# Substitutions in an antibody Fv against a Psychromonas UPF0251 protein

The starting design is an antibody Fv modelled against the UPF0251 protein PCNPT3_11310 from Psychromonas. Every structure and binding outcome here comes from computation rather than experiment.

Target sequence: MRPKIKRHICPERGATFKAFKPNGIPLSKLKKIVLQKDELEAVRLVDMEALSQQDAALQMQISRQTFANILKASRKKITSALVLGGALFLETKEGYEQ

Starting design: VH: EVQLVQSGAEVKKPGSSVKVSCKASGYSFSRSTISWVRQAPGQGLEWMGEIIILLDTIYYAQKFQGRVTITADESTSTAYMELSSLRSEDTAVYYCARSESVQIPALYWGQGTLVTVSS VL: NFMLTQPHSVSESPGKTVTISCTRSSGNIGDNMVQWYQQRPGSAPTTVIYRGDFRPSGVPDRFSGSIDSSSNSASLTISGLKTEDEADYYCQSGDFYGRSKVFGGGTKLTVL

Modelled complex:
């Protein structure tokens, strides 16, 4: 069964992704921006859960500088999708449901 | 108004590397995607990879993964494509192509750079 | 992975209309952007259609693009053919997420 959140299934990967896109614009006209698992996790830890970057980096078992680079990339992708009207696809852990 | 100027033709020996440059003018380089496309003599176009500068994201064609490196230098508005472990089959004209924005894919093409790999 | 299949060649008389097809082997053509490029002999390619049906500035309105989901194909239509339209034409699209791009094999258009 499909999860509670609508998803666009990627036939090439078989994984379920959450997708956010402008209404009424077909995918043939939208730039697709994919937020990788580590990028989604970074914004979850800092911007949603309000951890410091140092604590978030420790939880992800990476350096603070690597975490900062991932977070910067993640924020840029999310903002670009929203401002430019792109289709944002979130890569999530397989088997995670909400 | 928008121009892409590539580095000059090169002759290389098998096993060596080549690095082709693509200098952009006109629109802001940081909002561009620079794609690399090659064309062997008498053949069609082949996508090698691209750098989406705004998103700090690089994609490579699987065929070239491990042999191609794409970079960009925003301070000089120049993109680079380096192909290593050259073979005779890599003889081709190498093109860069530039988007106008993230939503408008490649509209501007460089003049091409002939790379000849001879044994 | 997927392929984009184009006819090897098409021909038509000046003033007439030609349509060049681009059929996607797997995945949905409508899920990705499709570009069309024109390449005259000895020249770099130029973009004639992007995002399925948009024309860059300077491309005549006799060039048009379309997507047909039922045949899983894209088309380039050139009306009012001129001898200067004689060139190779390539379609291009990407995998679902746009992480890999593919060109069609190219179509040689002859204007008789």
């Amino acid at each position: 069964m499909r999860p509670k959140i609508k998803r666009h299934i990627c036939p090439e990967r078989g994984a379920t992704f959450k997708a956010f896109k402008p209404n009424g614009i077909p995918l043939s006209k939208l730039k697709k921006i994919v937020l990788q698992k580590d990028e989604l996790e970074a914004v979850r830890l800092v911007d949603m859960e309000a951890l410091s970057q140092q604590d978030a980096a420790l939880q992800m078992q990476i350096s603070r500088q690597t975490f900062a680079n991932i977070l910067k990339a993640s924020r840029k992708k999310i903002t670009s999708a929203l401002v430019l009207g792109g289709a944002l696809f979130l890569e999530t852990k397989e088997g995670y449901e909400q | 108004e928008v121009q892409l100027v590539q580095s000059g033709a090169e002759v290389k020996k098998p096993g060596s590397s080549v690095k082709v440059s693509c200098k952009a003018s006109g629109y802001s380089f940081s909002r561009s995607t620079i794609s690399w496309v090659r064309q062997a003599p008498g053949q069609g176009l082949e996508w090698m990879g691209e750098i989406i500068i705004l998103l700090d994201t690089i994609y490579y064609a699987q065929k070239f993964q491990g042999r191609v490196t794409i970079t960009a230098d925003e301070s000089t508005s120049t993109a680079y494509m380096e192909l290593s472990s050259l073979r005779s089959e890599d003889t081709a004209v190498y093109y860069c192509a530039r988007s106008e924005s993230v939503q408008i894919p490649a509209l501007y093409w460089g003049q091409g750079t002939l790379v000849t790999v001879s044994s | 992975n997927f392929m984009l299949t184009q006819p090897h060649s098409v021909s038509e008389s000046p003033g007439k209309t030609v349509t060049i097809s681009c059929t996607r082997s797997s995945g949905n053509i409508g899920d990705n952007m499709v570009q069309w490029y024109q390449q005259r002999p000895g020249s770099a390619p130029t973009t004639v259609i992007y995002r399925g049906d948009f024309r860059p500035s300077g491309v005549p309105d006799r060039f048009s693009g379309s997507i047909d989901s039922s045949s899983n194909s894209a088309s380039l239509t050139i009306s009012g053919l001129k001898t200067e339209d004689e060139a190779d034409y390539y379609c291009q699209s990407g995998d679902f997420y746009g992480r890999s791009k593919v060109f069609g094999g190219g179509t040689k258009l002859t204007v008789l």

Numbering is sequential along each chain and follows no antibody scheme.

The Fv straddles a lysine-rich loop and strand of the target, from Leu27 to Val34. On one side, heavy-chain CDR-H2 lies against target Ile33 and the helical residues Lys76 and Lys77, while CDR-H3 meets Lys31 and Leu84. On the other, light-chain CDR-L1 hydrogen-bonds to target Ser28 and Lys32, CDR-L2 gathers around Lys29, and CDR-L3 covers a patch that includes Val34 and Phe89. This design is the first running best.

## Heavy-chain L54W

Heavy-chain Leu54, in CDR-H2, rests against target Lys76. With tryptophan in its place, predicted binding is essentially unchanged, and leucine stays.

Trp54 reaches target Lys31, Ile33, Ser80 and Leu84, and its backbone hydrogen-bonds to Lys76. However, heavy-chain Val102 loses contact with Lys31, so the ring may partly be taking over surface that a neighbor already covers.

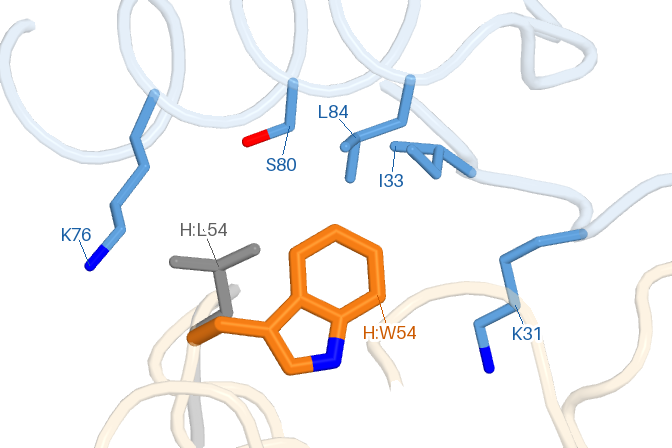
Heavy-chain L54W, with the old side chain gray, the new one orange, and target Lys31, Ile33, Lys76, Ser80 and Leu84 blue. Each close-up shows one of several predicted models, with close polar atoms joined by dashes; the description keeps to bonds found in a majority of the models.

## Heavy-chain L54K and V102F

This variant puts lysine at heavy-chain Leu54, beside target Lys76, and phenylalanine at CDR-H3 Val102, which touches target Lys31 and Leu84. The pair is predicted to impair binding and is dropped.

The complex cannot be modelled reliably, so its contacts are unknown. Repulsion between the new lysine and the target's lysines is plausible, but this variant cannot separate the two substitutions.

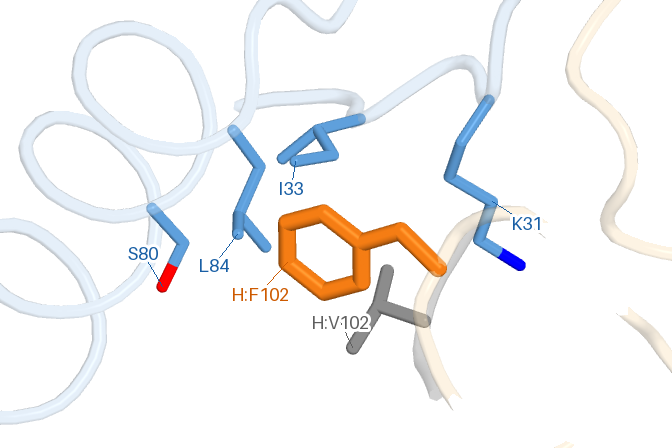
Heavy-chain V102F, laid onto the earlier design's pose, with target Lys31, Ile33, Ser80 and Leu84.

## Heavy-chain L54D and light-chain R51D

Aspartate replaces both heavy-chain Leu54, next to target Lys76, and light-chain Arg51, a CDR-L2 residue that lies along target Lys29 and hydrogen-bonds to its backbone. Predicted binding is reduced, and neither substitution is kept.

Again, no dependable arrangement emerges. Although its charge complements lysine, aspartate probably cannot reproduce leucine's nonpolar contact or arginine's hydrogen bond. Either loss could be responsible.

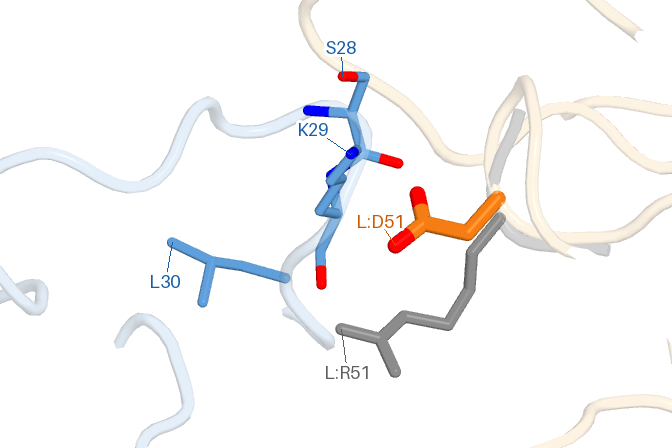
Light-chain R51D, laid onto the earlier design's pose, with target Ser28, Lys29 and Leu30.

## Light-chain F96N

In CDR-L3, light-chain Phe96 touches target Cys10, Pro11, Glu12 and Phe89, and its backbone hydrogen-bonds to Glu12 and Lys32. Asparagine leaves predicted binding about the same, so the running best stands.

Asn96 keeps only the bond to Lys32. Light-chain Arg24 also loses its salt bridge to target Glu12, and light-chain Tyr97 parts from Cys10 and Phe17. These contacts near the target's N-terminus apparently contribute little.

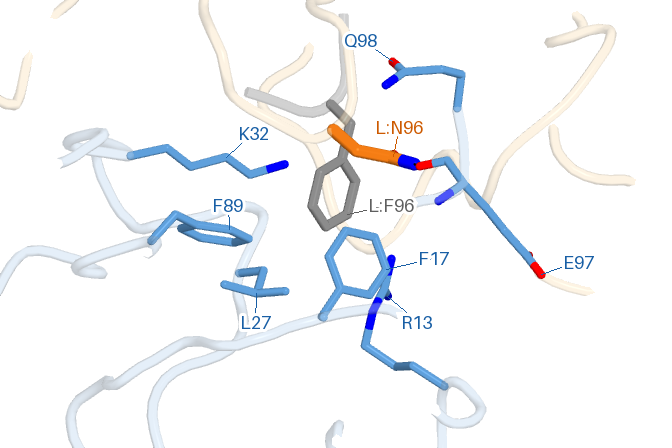
Light-chain F96N, with target residues including Arg13, Phe17, Leu27, Lys32 and Phe89.

## Light-chain F54E

Light-chain Phe54, in CDR-L2, lays its ring against target Lys29. Glutamate here is predicted to improve binding greatly, and the variant becomes the running best.

Glu54 forms a salt bridge with Lys29, joining the one from light-chain Asp53. Light-chain Arg51 now hydrogen-bonds to that lysine through its own backbone, replacing its bond to the lysine's backbone. A second carboxylate probably suits this positive charge much better than an aromatic ring does.

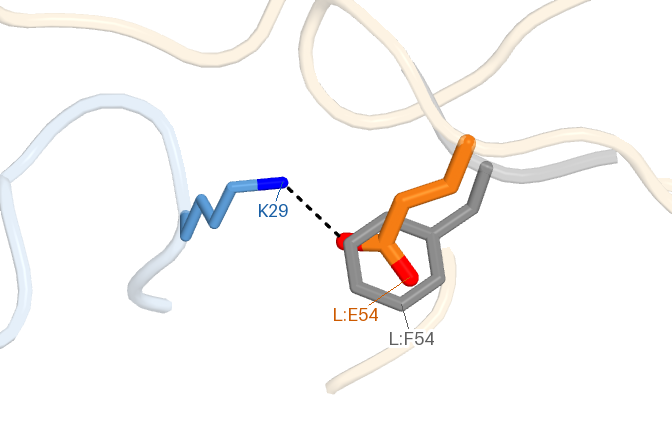
Light-chain F54E, with target Lys29.

## Heavy-chain T57I

Heavy-chain Thr57, in CDR-H2, only grazes target Lys77. The isoleucine variant is predicted to bind more tightly, and T57I is carried forward.

Ile57 settles against Lys77. Lysine has four methylene groups beneath its charged tip, and the larger, nonpolar isoleucine probably covers this stalk better than threonine can.

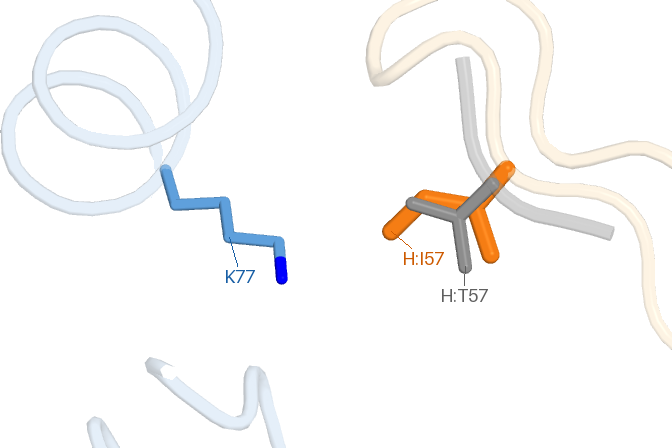
Heavy-chain T57I, with target Lys77.

## Heavy-chain R31G

Heavy-chain Arg31, in CDR-H1, makes only marginal contact with target Leu84. When it becomes glycine, the predicted effect is strongly negative, and arginine is retained.

Gly31 has no persistent contact with the target, but so small a loss does not explain so large an effect. Glycine may loosen the loop or withdraw support from neighboring residues.

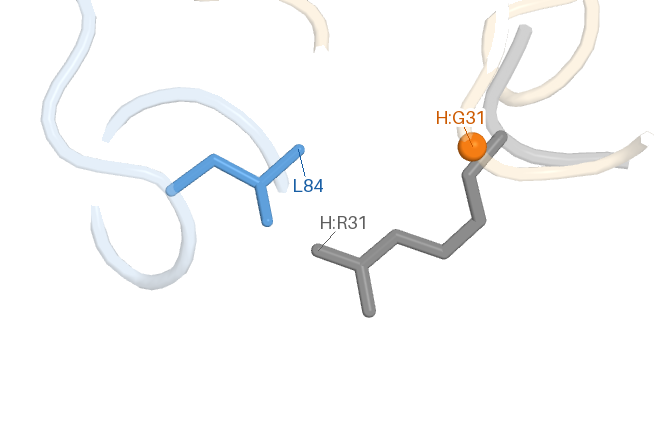
Heavy-chain R31G, with target Leu84.

## Heavy-chain L55I

In the running best, heavy-chain Leu55 of CDR-H2 nestles among target Ile33, Lys76 and Lys77. Its isomer isoleucine is predicted to impair binding, so leucine stays.

Ile55 keeps Ile33 and Lys76 but loses Lys77, while light-chain Phe96 gains a contact with target Phe17. Because both isomers are hydrophobic, shape is the likely cause: branching nearer the backbone seems to fit less well between strand and helix.

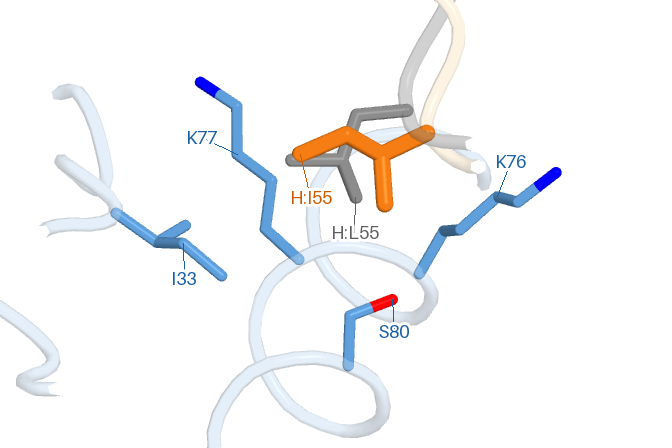
Heavy-chain L55I, with target Ile33, Lys76, Lys77 and Ser80.

## Light-chain D31S

Light-chain Asp31, in CDR-L1, hydrogen-bonds through its backbone to target Lys32. The serine variant is predicted to bind more weakly and is set aside.

The backbone bond survives, and light-chain Met33 even gains contact with target Lys29, so the contacts do not account for the result. Aspartate may supply longer-range attraction to the nearby lysines.

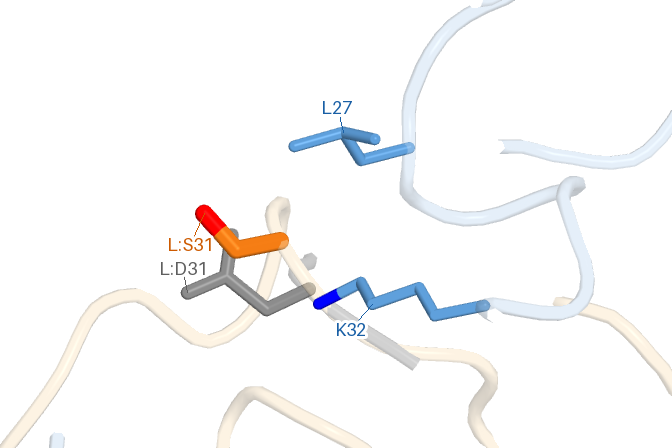
Light-chain D31S, with target Leu27 and Lys32.

## Light-chain Y97F

Light-chain Tyr97, in CDR-L3, sits against target Phe17, Val34 and Phe89. Phenylalanine removes its hydroxyl, and the predicted effect is neutral. Tyrosine remains.

Phe97 keeps those partners and adds target Cys10 and Lys32. The hydroxyl appears dispensable, and the extra contacts seem to offer little.

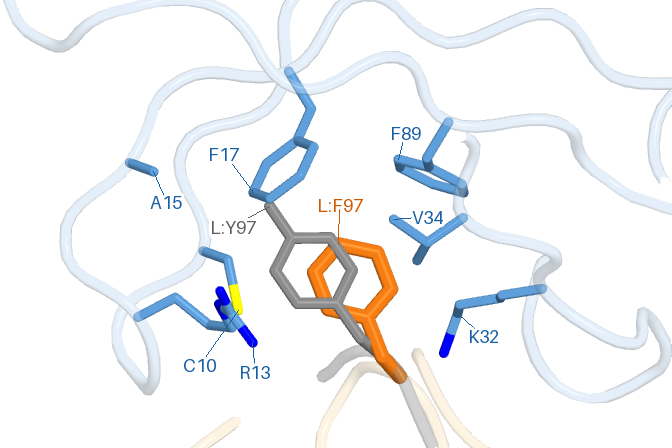
Light-chain Y97F, with target residues including Cys10, Phe17, Lys32, Val34 and Phe89.

## Heavy-chain L55D

Aspartate replaces heavy-chain Leu55 where it meets target Ile33, Lys76 and Lys77. Predicted binding is sharply reduced, and the running best stands.

Asp55 merely brushes target Lys76 and Ser80 and forms no salt bridge. Elsewhere, light-chain Asp31 gains contact with target Leu27. Position 55 probably faces the lysines' hydrocarbon stalks, where a carboxylate would shed water without finding a partner. Together with L55I, this suggests that both nonpolar character and shape matter here.

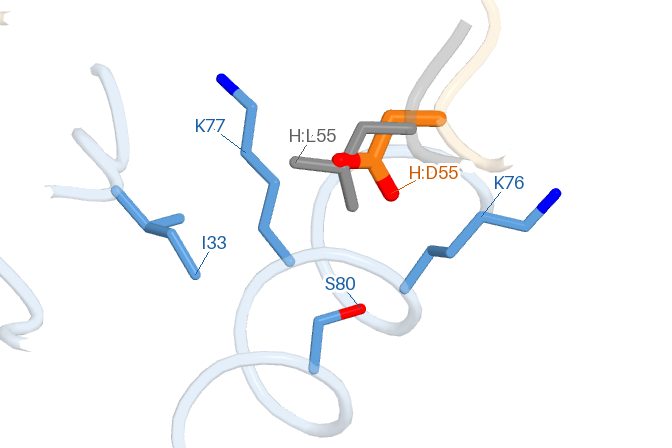
Heavy-chain L55D, with target Ile33, Lys76, Lys77 and Ser80.

## Heavy-chain I57W

Heavy-chain Ile57 leans on target Lys77. Enlarging it to tryptophan is predicted to impair binding severely, so isoleucine is kept.

Trp57 touches target Ile33 and Lys77, and heavy-chain Gln103 gains a hydrogen bond to the backbone of target Gly85. However, heavy-chain Leu54 loses Lys76, and Leu55 loses Ile33 and Lys77. The bulky ring seems to crowd its CDR-H2 neighbors out of place.

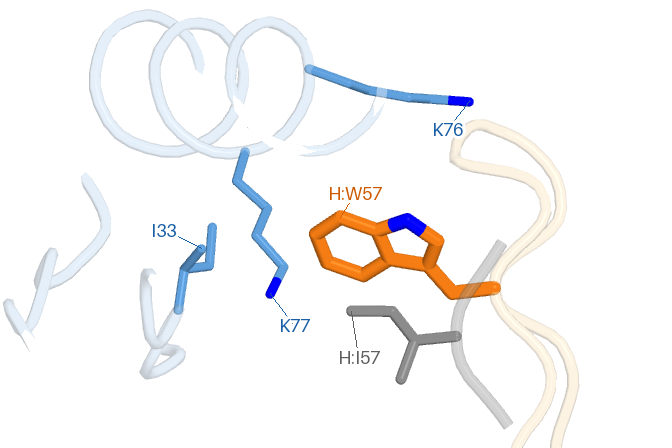
Heavy-chain I57W, with target Ile33, Lys76 and Lys77.

## Heavy-chain V102F and light-chain F96S

Heavy-chain Val102, against target Lys31 and Leu84, becomes phenylalanine. Light-chain Phe96, which now touches target Gly14, Leu27 and Phe89 and hydrogen-bonds to Lys32, becomes serine. Predicted binding is improved, and both substitutions enter the running best.

Phe102 adds target Ile33 to valine's contacts, while Ser96 keeps only its backbone bond to Lys32. In the heavy chain, Arg31 closes onto target Leu84, Thr33 hydrogen-bonds to target Lys31, and Ile52 touches the same lysine. Light-chain Gly30 loses its backbone bond with target Ser28.

Better filling around Phe102 is a plausible reason, given that F96N is neutral, but neither substitution is tested alone. The result also casts suspicion on the lysine in the earlier pairing of L54K with V102F.

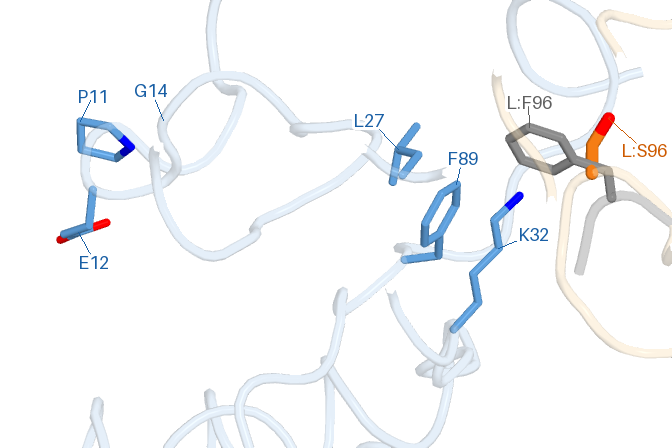
Light-chain F96S, with target Pro11, Glu12, Gly14, Leu27, Lys32 and Phe89.

## Light-chain Y97H

Light-chain Tyr97 now contacts target Val34 and Phe89. With histidine there, predicted binding is effectively unchanged, and tyrosine stays.

His97 keeps Phe89 and trades Val34 for target Phe17. As with Y97F, this patch seems to accept different flat rings.

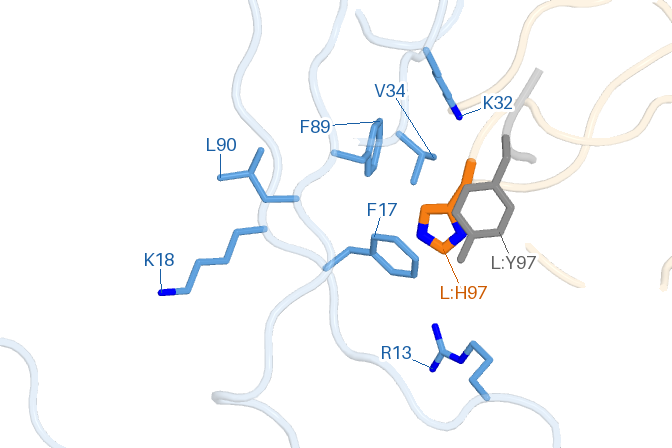
Light-chain Y97H, with target residues including Phe17, Lys32, Val34 and Phe89.

## Heavy-chain Q103M

Heavy-chain Gln103, in CDR-H3, lies against target Lys31 and hydrogen-bonds to the backbones of Lys31, Leu84 and Gly85. The methionine variant is predicted to bind about equally well and is not adopted.

Met103 gives up those bonds and fits against target Leu30, Lys31, Gly85 and Gly86. Nonpolar contact probably offsets the lost polar interactions.

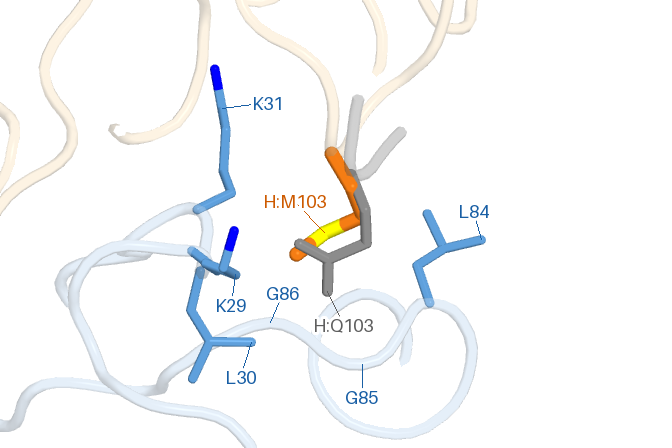
Heavy-chain Q103M, with target Lys29, Leu30, Lys31, Leu84, Gly85 and Gly86.

## The design with heavy-chain T57I and V102F and light-chain F54E and F96S

The best design of the series carries these four substitutions. It is predicted to bind far more tightly than the start, and its interface is modelled with confidence.

Final design: VH: EVQLVQSGAEVKKPGSSVKVSCKASGYSFSRSTISWVRQAPGQGLEWMGEIIILLDIIYYAQKFQGRVTITADESTSTAYMELSSLRSEDTAVYYCARSESFQIPALYWGQGTLVTVSS VL: NFMLTQPHSVSESPGKTVTISCTRSSGNIGDNMVQWYQQRPGSAPTTVIYRGDERPSGVPDRFSGSIDSSSNSASLTISGLKTEDEADYYCQSGDSYGRSKVFGGGTKLTVL

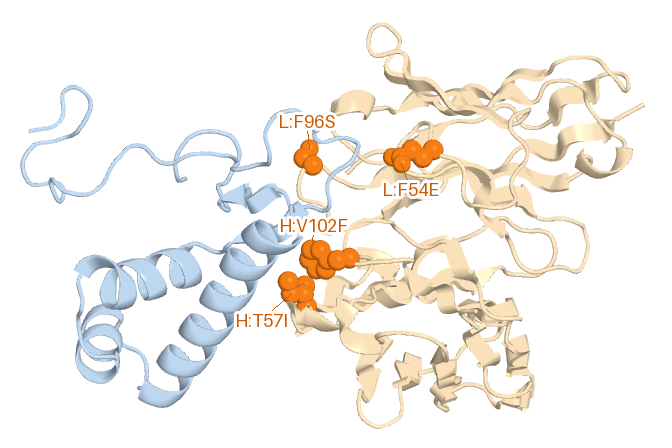
The whole final complex, with the target pale blue, the binder pale orange and the side chains that differ from the start as orange spheres.

## What this target wants from a binder

The predictions favor treating the target's lysines in two ways. Lys29, in the loop, suits acidic partners at light-chain positions 53 and 54, and aspartate is preferred to serine at light-chain 31, near Lys32. The helical Lys76 and Lys77, together with Ile33, suit medium-sized nonpolar side chains: leucine at heavy-chain 55 and isoleucine at 57.

Around target Lys31 and Leu84, the favored design keeps heavy-chain Arg31 and has phenylalanine at heavy-chain 102, although the latter is supported only alongside light-chain Ser96. There is more latitude at heavy-chain 54 (leucine or tryptophan), heavy-chain 103 (glutamine or methionine), light-chain 97 (any of the rings tried) and light-chain 96, whose lasting contact is through its backbone.

The predictions argue against aspartate or isoleucine at heavy-chain 55, tryptophan at heavy-chain 57 and glycine at heavy-chain 31. Charge at heavy-chain 54 and aspartate at light-chain 51 are also suspect, though that evidence comes only from paired substitutions.